Designing a Minibinder for a Vibrio OmpA Family Protein

The target is an OmpA family protein from Vibrio, possibly a single domain: FCEPPKPDRKIYMAMTPHFDFDKSELKPEDLAKLDSFTDKLQGLQGSILVAGHTDQIGSLSYNEKLAQRRASEVVKYLKTKIDPSQFLWEVKSFGELQPVIKERSKEANALNRRAFLVFKEGAHTHVTD

The starting binder: NLEIELLEEIIMDLVNIADFINYLKYEGIISKKEADELKDKVEELRKKVIKRKRKAEREAAAQ

The two are predicted to dock like this:
Amino acid sequence: FCEPPKPDRKIYMAMTPHFDFDKSELKPEDLAKLDSFTDKLQGLQGSILVAGHTDQIGSLSYNEKLAQRRASEVVKYLKTKIDPSQFLWEVKSFGELQPVIKERSKEANALNRRAFLVFKEGAHTHVTD
Amino acid sequence: NLEIELLEEIIMDLVNIADFINYLKYEGIISKKEADELKDKVEELRKKVIKRKRKAEREAAAQ
Repeated sequence: FCEPPKPDRKIYMAMTPHFDFDKSELKPEDLAKLDSFTDKLQGLQGSILVAGHTDQIGSLSYNEKLAQRRASEVVKYLKTKIDPSQFLWEVKSFGELQPVIKERSKEANALNRRAFLVFKEGAHTHVTD
Repeated sequence: NLEIELLEEIIMDLVNIADFINYLKYEGIISKKEADELKDKVEELRKKVIKRKRKAEREAAAQ
């Protein structure tokens, strides 16, 4: 059984809520997208990564904490919609260190103020690592 | 305008792909070098799509 490679590592779903400057509150349009995301999780098991990010305004330390708050707010909302015991959770803060857009502009700042969610269905439904 | 809306969607898809590249690096599936190279290519494509969208916006405003 284990000798044939498992089917491809499945990246089941991903989504990216965005945040206003210096805020960690989820916006109504992103709540609607999160509802759709969680509807698709019903009856599934797997792992959920929630990674928080900021733009480059402010100190590294401040932005690490802000990104953590953003990720935590997403996790808090997800747990109101799904049974958390069905998933392995990984919550991370990257602060400003993992931008999607490297340019310094208002547009880039808005796109970098985000959380990144990945659900992977599969064999990692229990605590590993 | 449907063309403008589609191009906006594609631009956001390319941003999401850049985040997915970051994720692949975090998981160790690709190296930092590979991730940086792929993100550069995604950004190059994103800029081309933005240019096309700006042209479509100018054309719509001329109507």

All structures and binding outcomes here are computed predictions, not measurements.

Binder Val15 touches target Val100, while binder Tyr26 lies against target Leu49, Lys92 and Phe94 and hydrogen-bonds to Glu90. Would Val15→Asn + Tyr26→Gln leave binding unaffected?

Result: No, predicted binding drops. Gln26 only grazes that patch and loses the hydrogen bond, suggesting that the ring supplies useful reach.

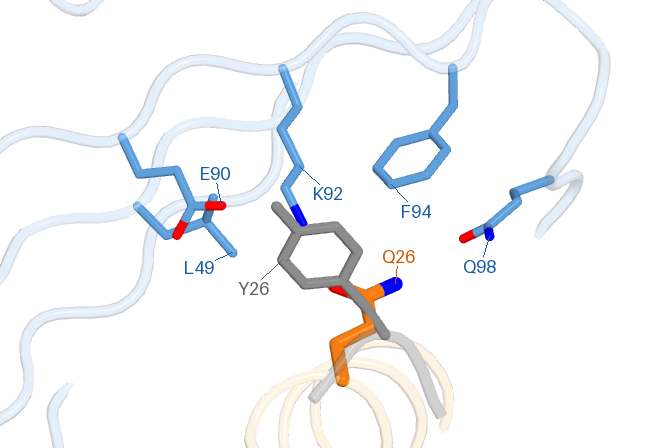
Tyr26→Gln, with the old side chain gray, the new orange, and target residues, including Glu90 and Phe94, blue. Only one of the repeated predictions is pictured each time, with dashes for its possible hydrogen bonds; some don't hold up in repeat predictions, and the text doesn't count them.

Binder Asp19 and Arg46 form salt bridges with target Arg114 and Glu107, respectively; Ala61 has no steady contact. Does Asp19→Val + Arg46→Asn + Ala61→Glu compromise binding relative to the incumbent, the best design so far?

Result: Yes, severely, by prediction. No reliable pose emerges, so blaming the removed charges is only an inference.

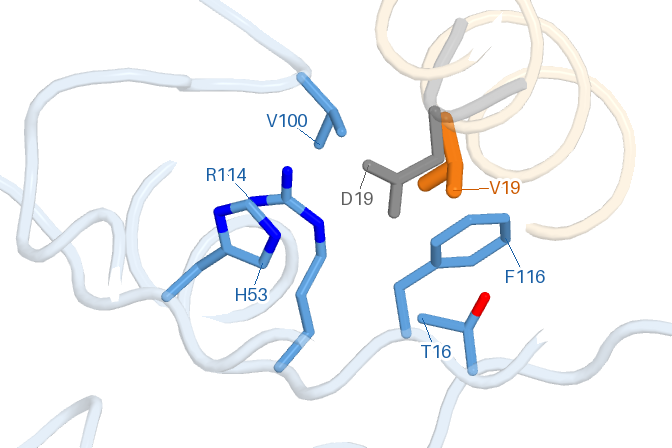
Asp19→Val with target Val100, Arg114 and Phe116.

Binder Asp19 also touches target Val100 and Phe116, and Glu43 sits near the like-charged target Glu103. Is a colleague right that Asp19→Ile + Glu43→Lys binds more poorly?

Result: Yes, as modelled. Lys43 pairs with target Glu103, but Ile19 cannot pair with target Arg114, probably the greater loss.

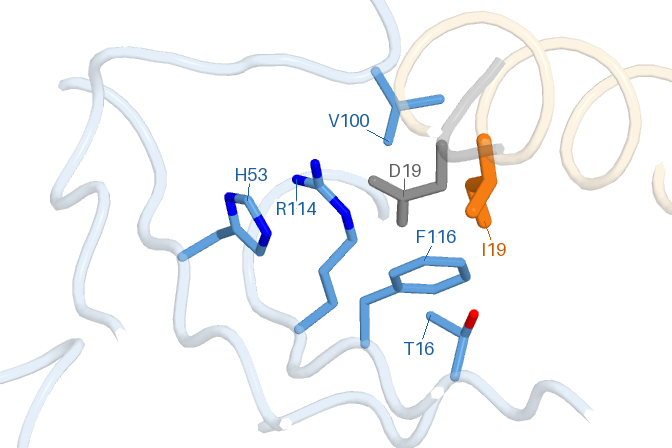
Asp19→Ile with target Thr16, Arg114 and Phe116.

Binder Phe20 rests on target Phe116, and Asn22 skims the target's Gln98 loop. Does Phe20→Arg + Asn22→Lys leave binding better or worse?

Result: Far worse, by prediction. Arg20 hydrogen-bonds to the target's Ala14 backbone, but Lys22 makes little contact and binder Tyr26 loses packing. Added positive charge near target Arg114 may be unwelcome.

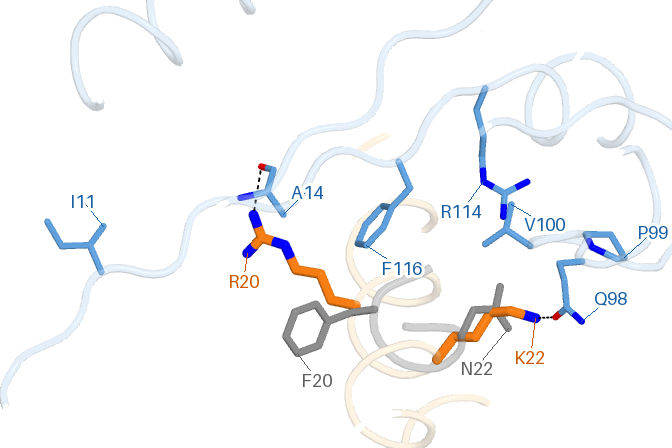
Phe20→Arg + Asn22→Lys with target Ala14, Gln98 and Arg114.

Binder Phe20 and Tyr23 share target Phe116, with Tyr23 also covering Leu49 and Val118. With Phe20→Tyr + Tyr23→Ile, is binding tightened or loosened?

Result: Loosened, in the model. Tyr20 adds target Ala14, but Ile23 misses Val118, and binder Glu27 loses its bridge to target Lys120. Position 23 may need a ring's bulk.

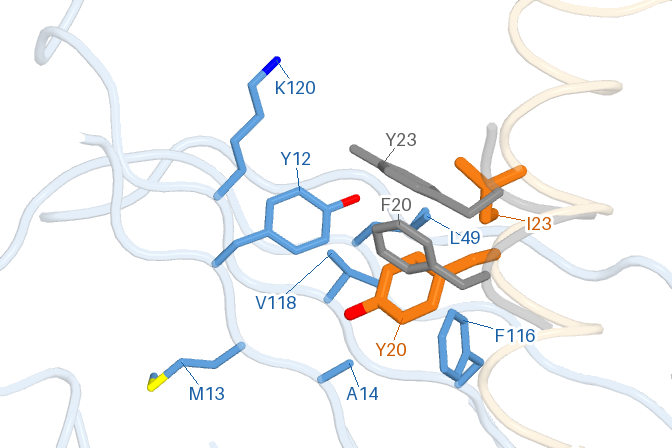
Phe20→Tyr + Tyr23→Ile with target Leu49, Phe116 and Val118.

Binder Met12 touches target Leu111, Phe20 meets Phe116, and Ile50 brushes Glu107. Would Met12→Glu + Phe20→Gln + Ile50→Phe leave binding unaffected?

Result: Yes, predicted binding is essentially unchanged. Glu12 pairs with target Lys33, Gln20 hydrogen-bonds to target Tyr12, and Phe50 leans on Glu107. These gains may offset lost hydrophobic contact.

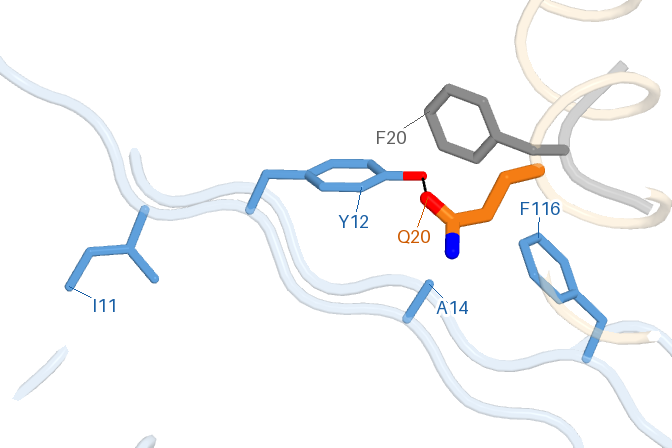
Phe20→Gln with target Tyr12, Ala14 and Phe116.

Binder Asp19 and Lys47 pair with target Arg114 and Glu103, respectively. Does Asp19→Ser + Lys47→Ser compromise binding?

Result: Yes, predicted binding falls sharply. Ser19 hydrogen-bonds to Arg114, while Ser47 has no steady partner. One neutral hydrogen bond apparently cannot replace two salt bridges.

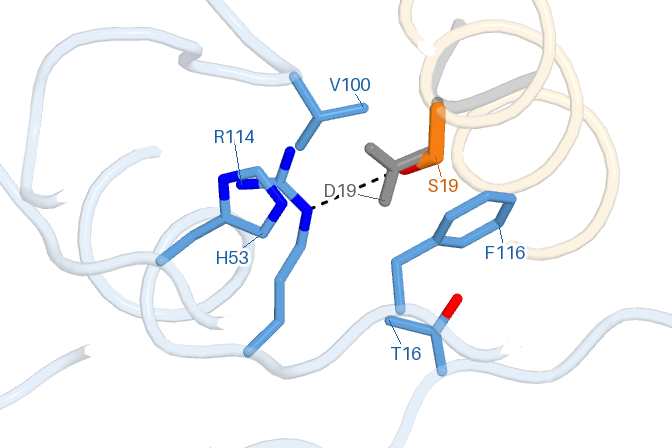
Asp19→Ser with target Arg114 and Phe116.

Binder Asp19, Phe20 and Tyr23 all contact target Phe116. A colleague expects Asp19→Ser + Phe20→Tyr + Tyr23→Met to bind more poorly; do you agree?

Result: The prediction agrees, by a wide margin. This candidate has no dependable pose to inspect, though losing both a charge and a ring is a plausible cause.

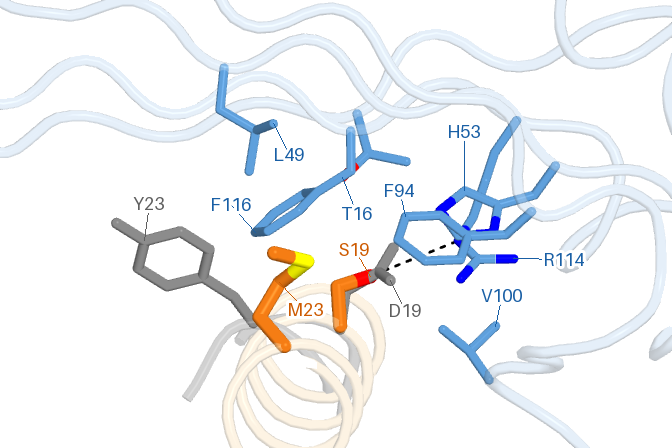
Asp19→Ser + Tyr23→Met with target Leu49, Arg114 and Phe116.

Binder Glu43 lies near target Glu103, while Arg46 touches target Ile101 and pairs with Glu107. Does Glu43→Asp + Arg46→Asn leave binding better or worse?

Result: Neither; computed binding is about equal, and the starting design remains the incumbent. Asp43 hydrogen-bonds to the target's Lys102 backbone and Asn46 keeps Ile101, so the Glu107 bridge seems replaceable.

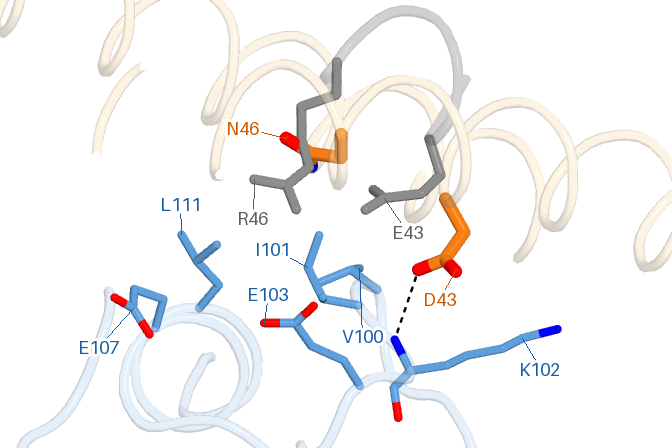
Glu43→Asp + Arg46→Asn with target Ile101, Lys102 and Glu107.

Binder Tyr23 covers target Leu49, Phe116 and Val118, and Arg46 still bridges to Glu107. With Tyr23→Phe + Arg46→Gln, is binding tightened or loosened?

Result: Tightened, by prediction, and this candidate becomes the incumbent. Phe23 keeps its partners and adds target Tyr12, while Gln46 reaches target Leu111. Broader packing may explain the gain, though neither mutation is tested alone.

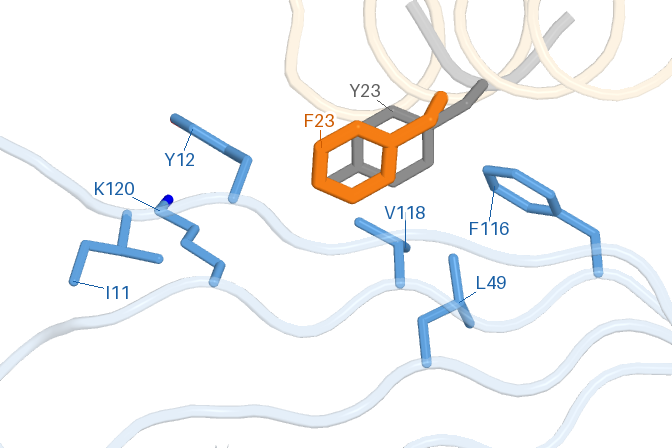
Tyr23→Phe with target Tyr12, Leu49, Phe116 and Val118.

Binder Val15 now nestles among target His18, Val100 and Leu111, and Ile50 touches Glu107. Would Val15→Tyr + Ile50→Leu leave binding unaffected?

Result: No, predicted binding drops steeply. Tyr15 trades His18 and Val100 for target Ile101, and Leu50 loses steady contact. Tyrosine may be too large for valine's niche.

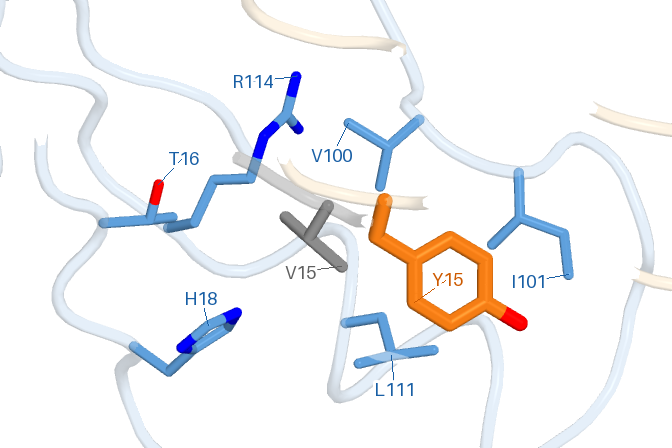
Val15→Tyr with target His18, Val100 and Leu111.

Binder Glu43 touches target Ile101 and hydrogen-bonds to the Lys102 backbone, while Ile50 meets Glu107. Does Glu43→Asp + Ile50→Lys compromise binding?

Result: Yes, greatly, as modelled. Both new side chains scarcely reach the target. Since Asp43 is tolerated alongside Asn46, the fault may lie with Lys50 or the altered surroundings.

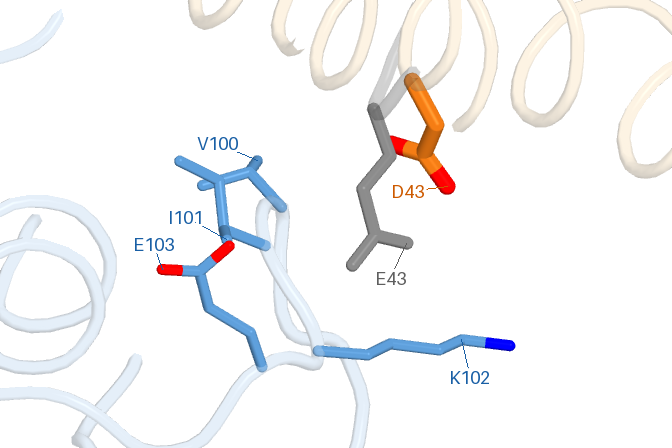
Glu43→Asp with target Val100, Ile101 and Lys102.

Binder Ala18 touches target Val100, while Asp19 and Arg54 pair with target Arg114 and Glu107. Is a colleague right to expect poorer binding from Ala18→Thr + Asp19→Val + Arg54→Lys?

Result: Yes, far poorer by prediction. No trustworthy pose is available, but every candidate lacking Asp19 has lost ground, which implicates its charge.

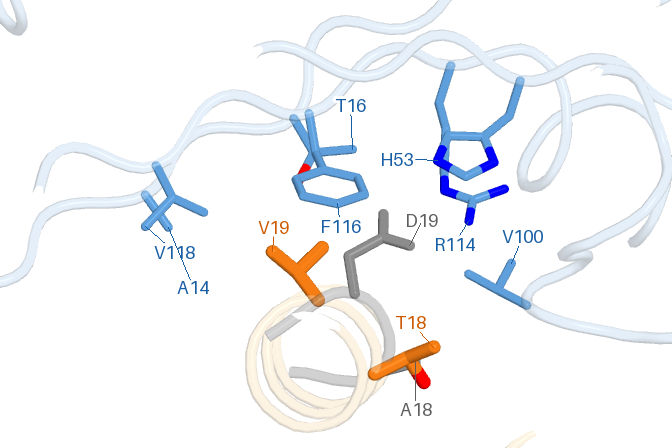
Ala18→Thr + Asp19→Val with target Val100 and Arg114.

Binder Phe20 and Phe23 both contact target Tyr12, Phe116 and Val118. Does Phe20→Gln + Phe23→Tyr leave binding better or worse?

Result: Better, by prediction; both join Gln46 in the incumbent. The restored Tyr23 keeps the same partners, and Gln20 hydrogen-bonds to target Tyr12 and touches Ala14. That bond plausibly helps, although the earlier Gln20 combination only breaks even.

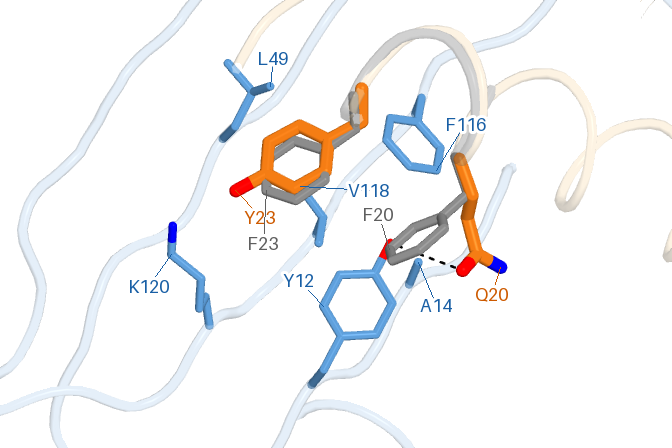
Phe20→Gln + Phe23→Tyr with target Tyr12, Ala14 and Phe116.

Binder Met12 spans target His18 and Leu111, and Ala18 meets Val100. With Met12→Gln + Ala18→Leu, is binding tightened or loosened?

Result: Loosened, in the model. Gln12 loses Leu111, Leu18 finds no new partner, and binder Tyr26 sheds packing. A polar amide probably suits Leu111 less well than methionine does.

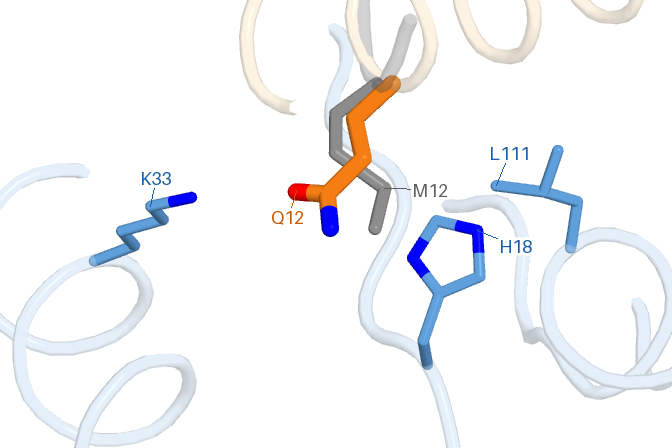
Met12→Gln with target His18 and Leu111.

Binder Gln20 hydrogen-bonds to target Tyr12, and Glu27 pairs with target Lys120 near Glu90. Would Gln20→Leu + Glu27→Trp leave binding unaffected?

Result: No, predicted binding falls a long way. Leu20 touches only target Phe116, and Trp27 leans on Tyr12. That packing seemingly cannot repay two lost polar links.

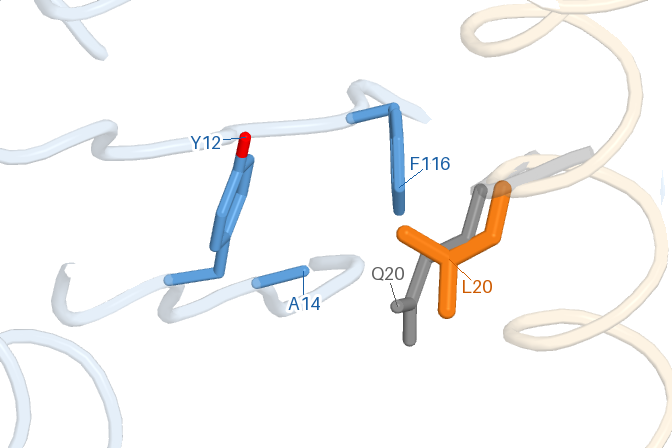
Gln20→Leu with target Tyr12, Ala14 and Phe116.

Binder Gln20 and Glu43 hydrogen-bond to target Tyr12 and the Lys102 backbone, respectively. Does Gln20→Met + Glu43→Leu compromise binding?

Result: Yes, heavily, by prediction. Met20 and Leu43 still touch target Phe116 and Ile101, but both hydrogen bonds vanish, the likely cost of going hydrophobic here.

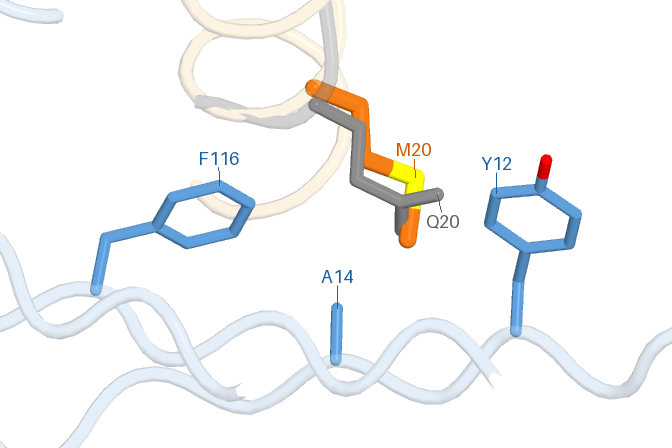
Gln20→Met with target Tyr12, Ala14 and Phe116.

Binder Asn16 hydrogen-bonds to target Thr16, Gln46 touches target Ile101 and Leu111, and Ile50 meets Glu107. A colleague thinks Asn16→Met + Gln46→Met + Ile50→Phe binds more poorly; what is your view?

Result: Predicted binding is comparable, so the incumbent stays. Met16 settles on target Ala14 and Met15, Met46 keeps Ile101, and Phe50 adds Ile101 and Leu111. This packing may be offset by losing the Thr16 bond and binder Arg54's salt bridge.

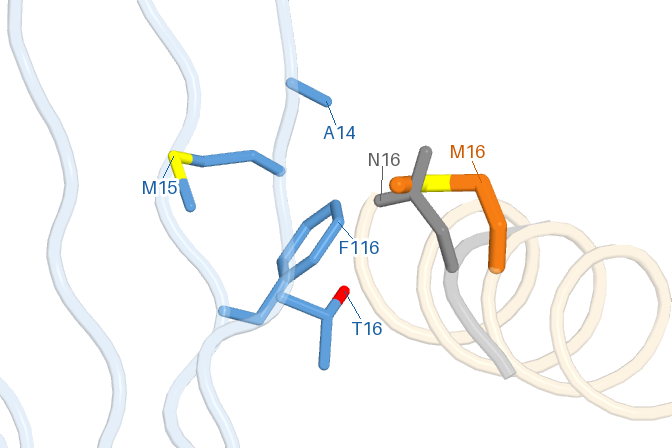
Asn16→Met with target Ala14, Met15 and Thr16.

Binder Asn16 and Gln46 retain those same partners, while Asn22 only grazes target Gln98 and Arg114. Does Asn16→Met + Asn22→Ile + Gln46→Ile leave binding better or worse?

Result: Better, by prediction, and all three are kept. Met16 again meets target Ala14 and Met15, Ile22 lies against target Phe94 and Gln98, and Ile46 holds Ile101. Binder Lys25 and Lys39 gain hydrogen bonds to Gln98. Because the previous Met16 combination merely ties, Ile22 is a plausible contributor, but its effect is not isolated.

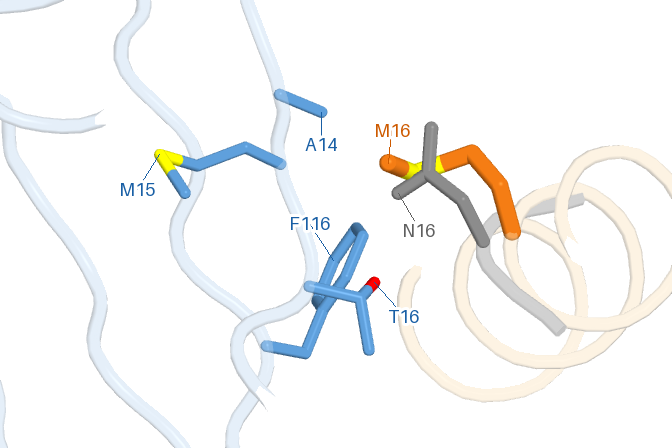
Asn16→Met with target Ala14, Met15 and Phe116.

This last candidate is the best overall. It carries Asn16→Met + Phe20→Gln + Asn22→Ile + Arg46→Ile relative to the start and is predicted to bind far better: NLEIELLEEIIMDLVMIADQIIYLKYEGIISKKEADELKDKVEELIKKVIKRKRKAEREAAAQ

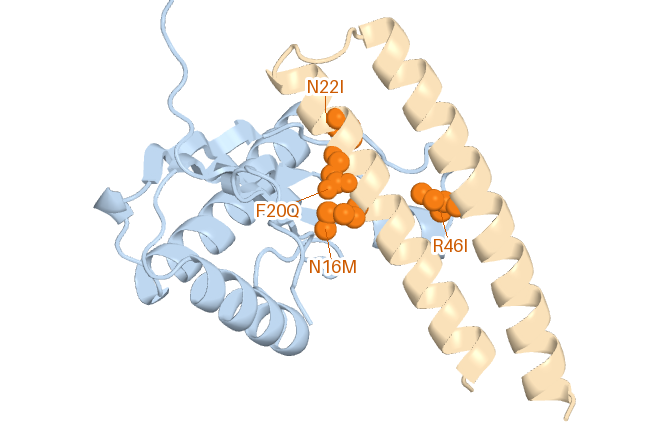
The final complex, with the target pale blue, the binder pale orange, and side chains that differ from the start as orange spheres.

What, then, does this target want? Although mutations made in groups leave individual roles uncertain, the predictions favor a first helix with Asp19 facing target Arg114, an aromatic ring at 23 over target Leu49, Phe116 and Val118, and Tyr26 reaching target Glu90 and Phe94. Around these, they favor glutamine at 20 to hydrogen-bond with target Tyr12, compact residues at 15 and 18 beside target Val100, and hydrophobic side chains at 12, 16 and 22.

On the second helix, they favor Glu43 against the target's Lys102 backbone and an uncharged residue at 46 against target Ile101. They argue against removing Asp19, crowding position 15, placing positive charges at 20 and 22 together, and exchanging the hydrogen-bonding side chains at 20 and 43 for purely hydrophobic ones.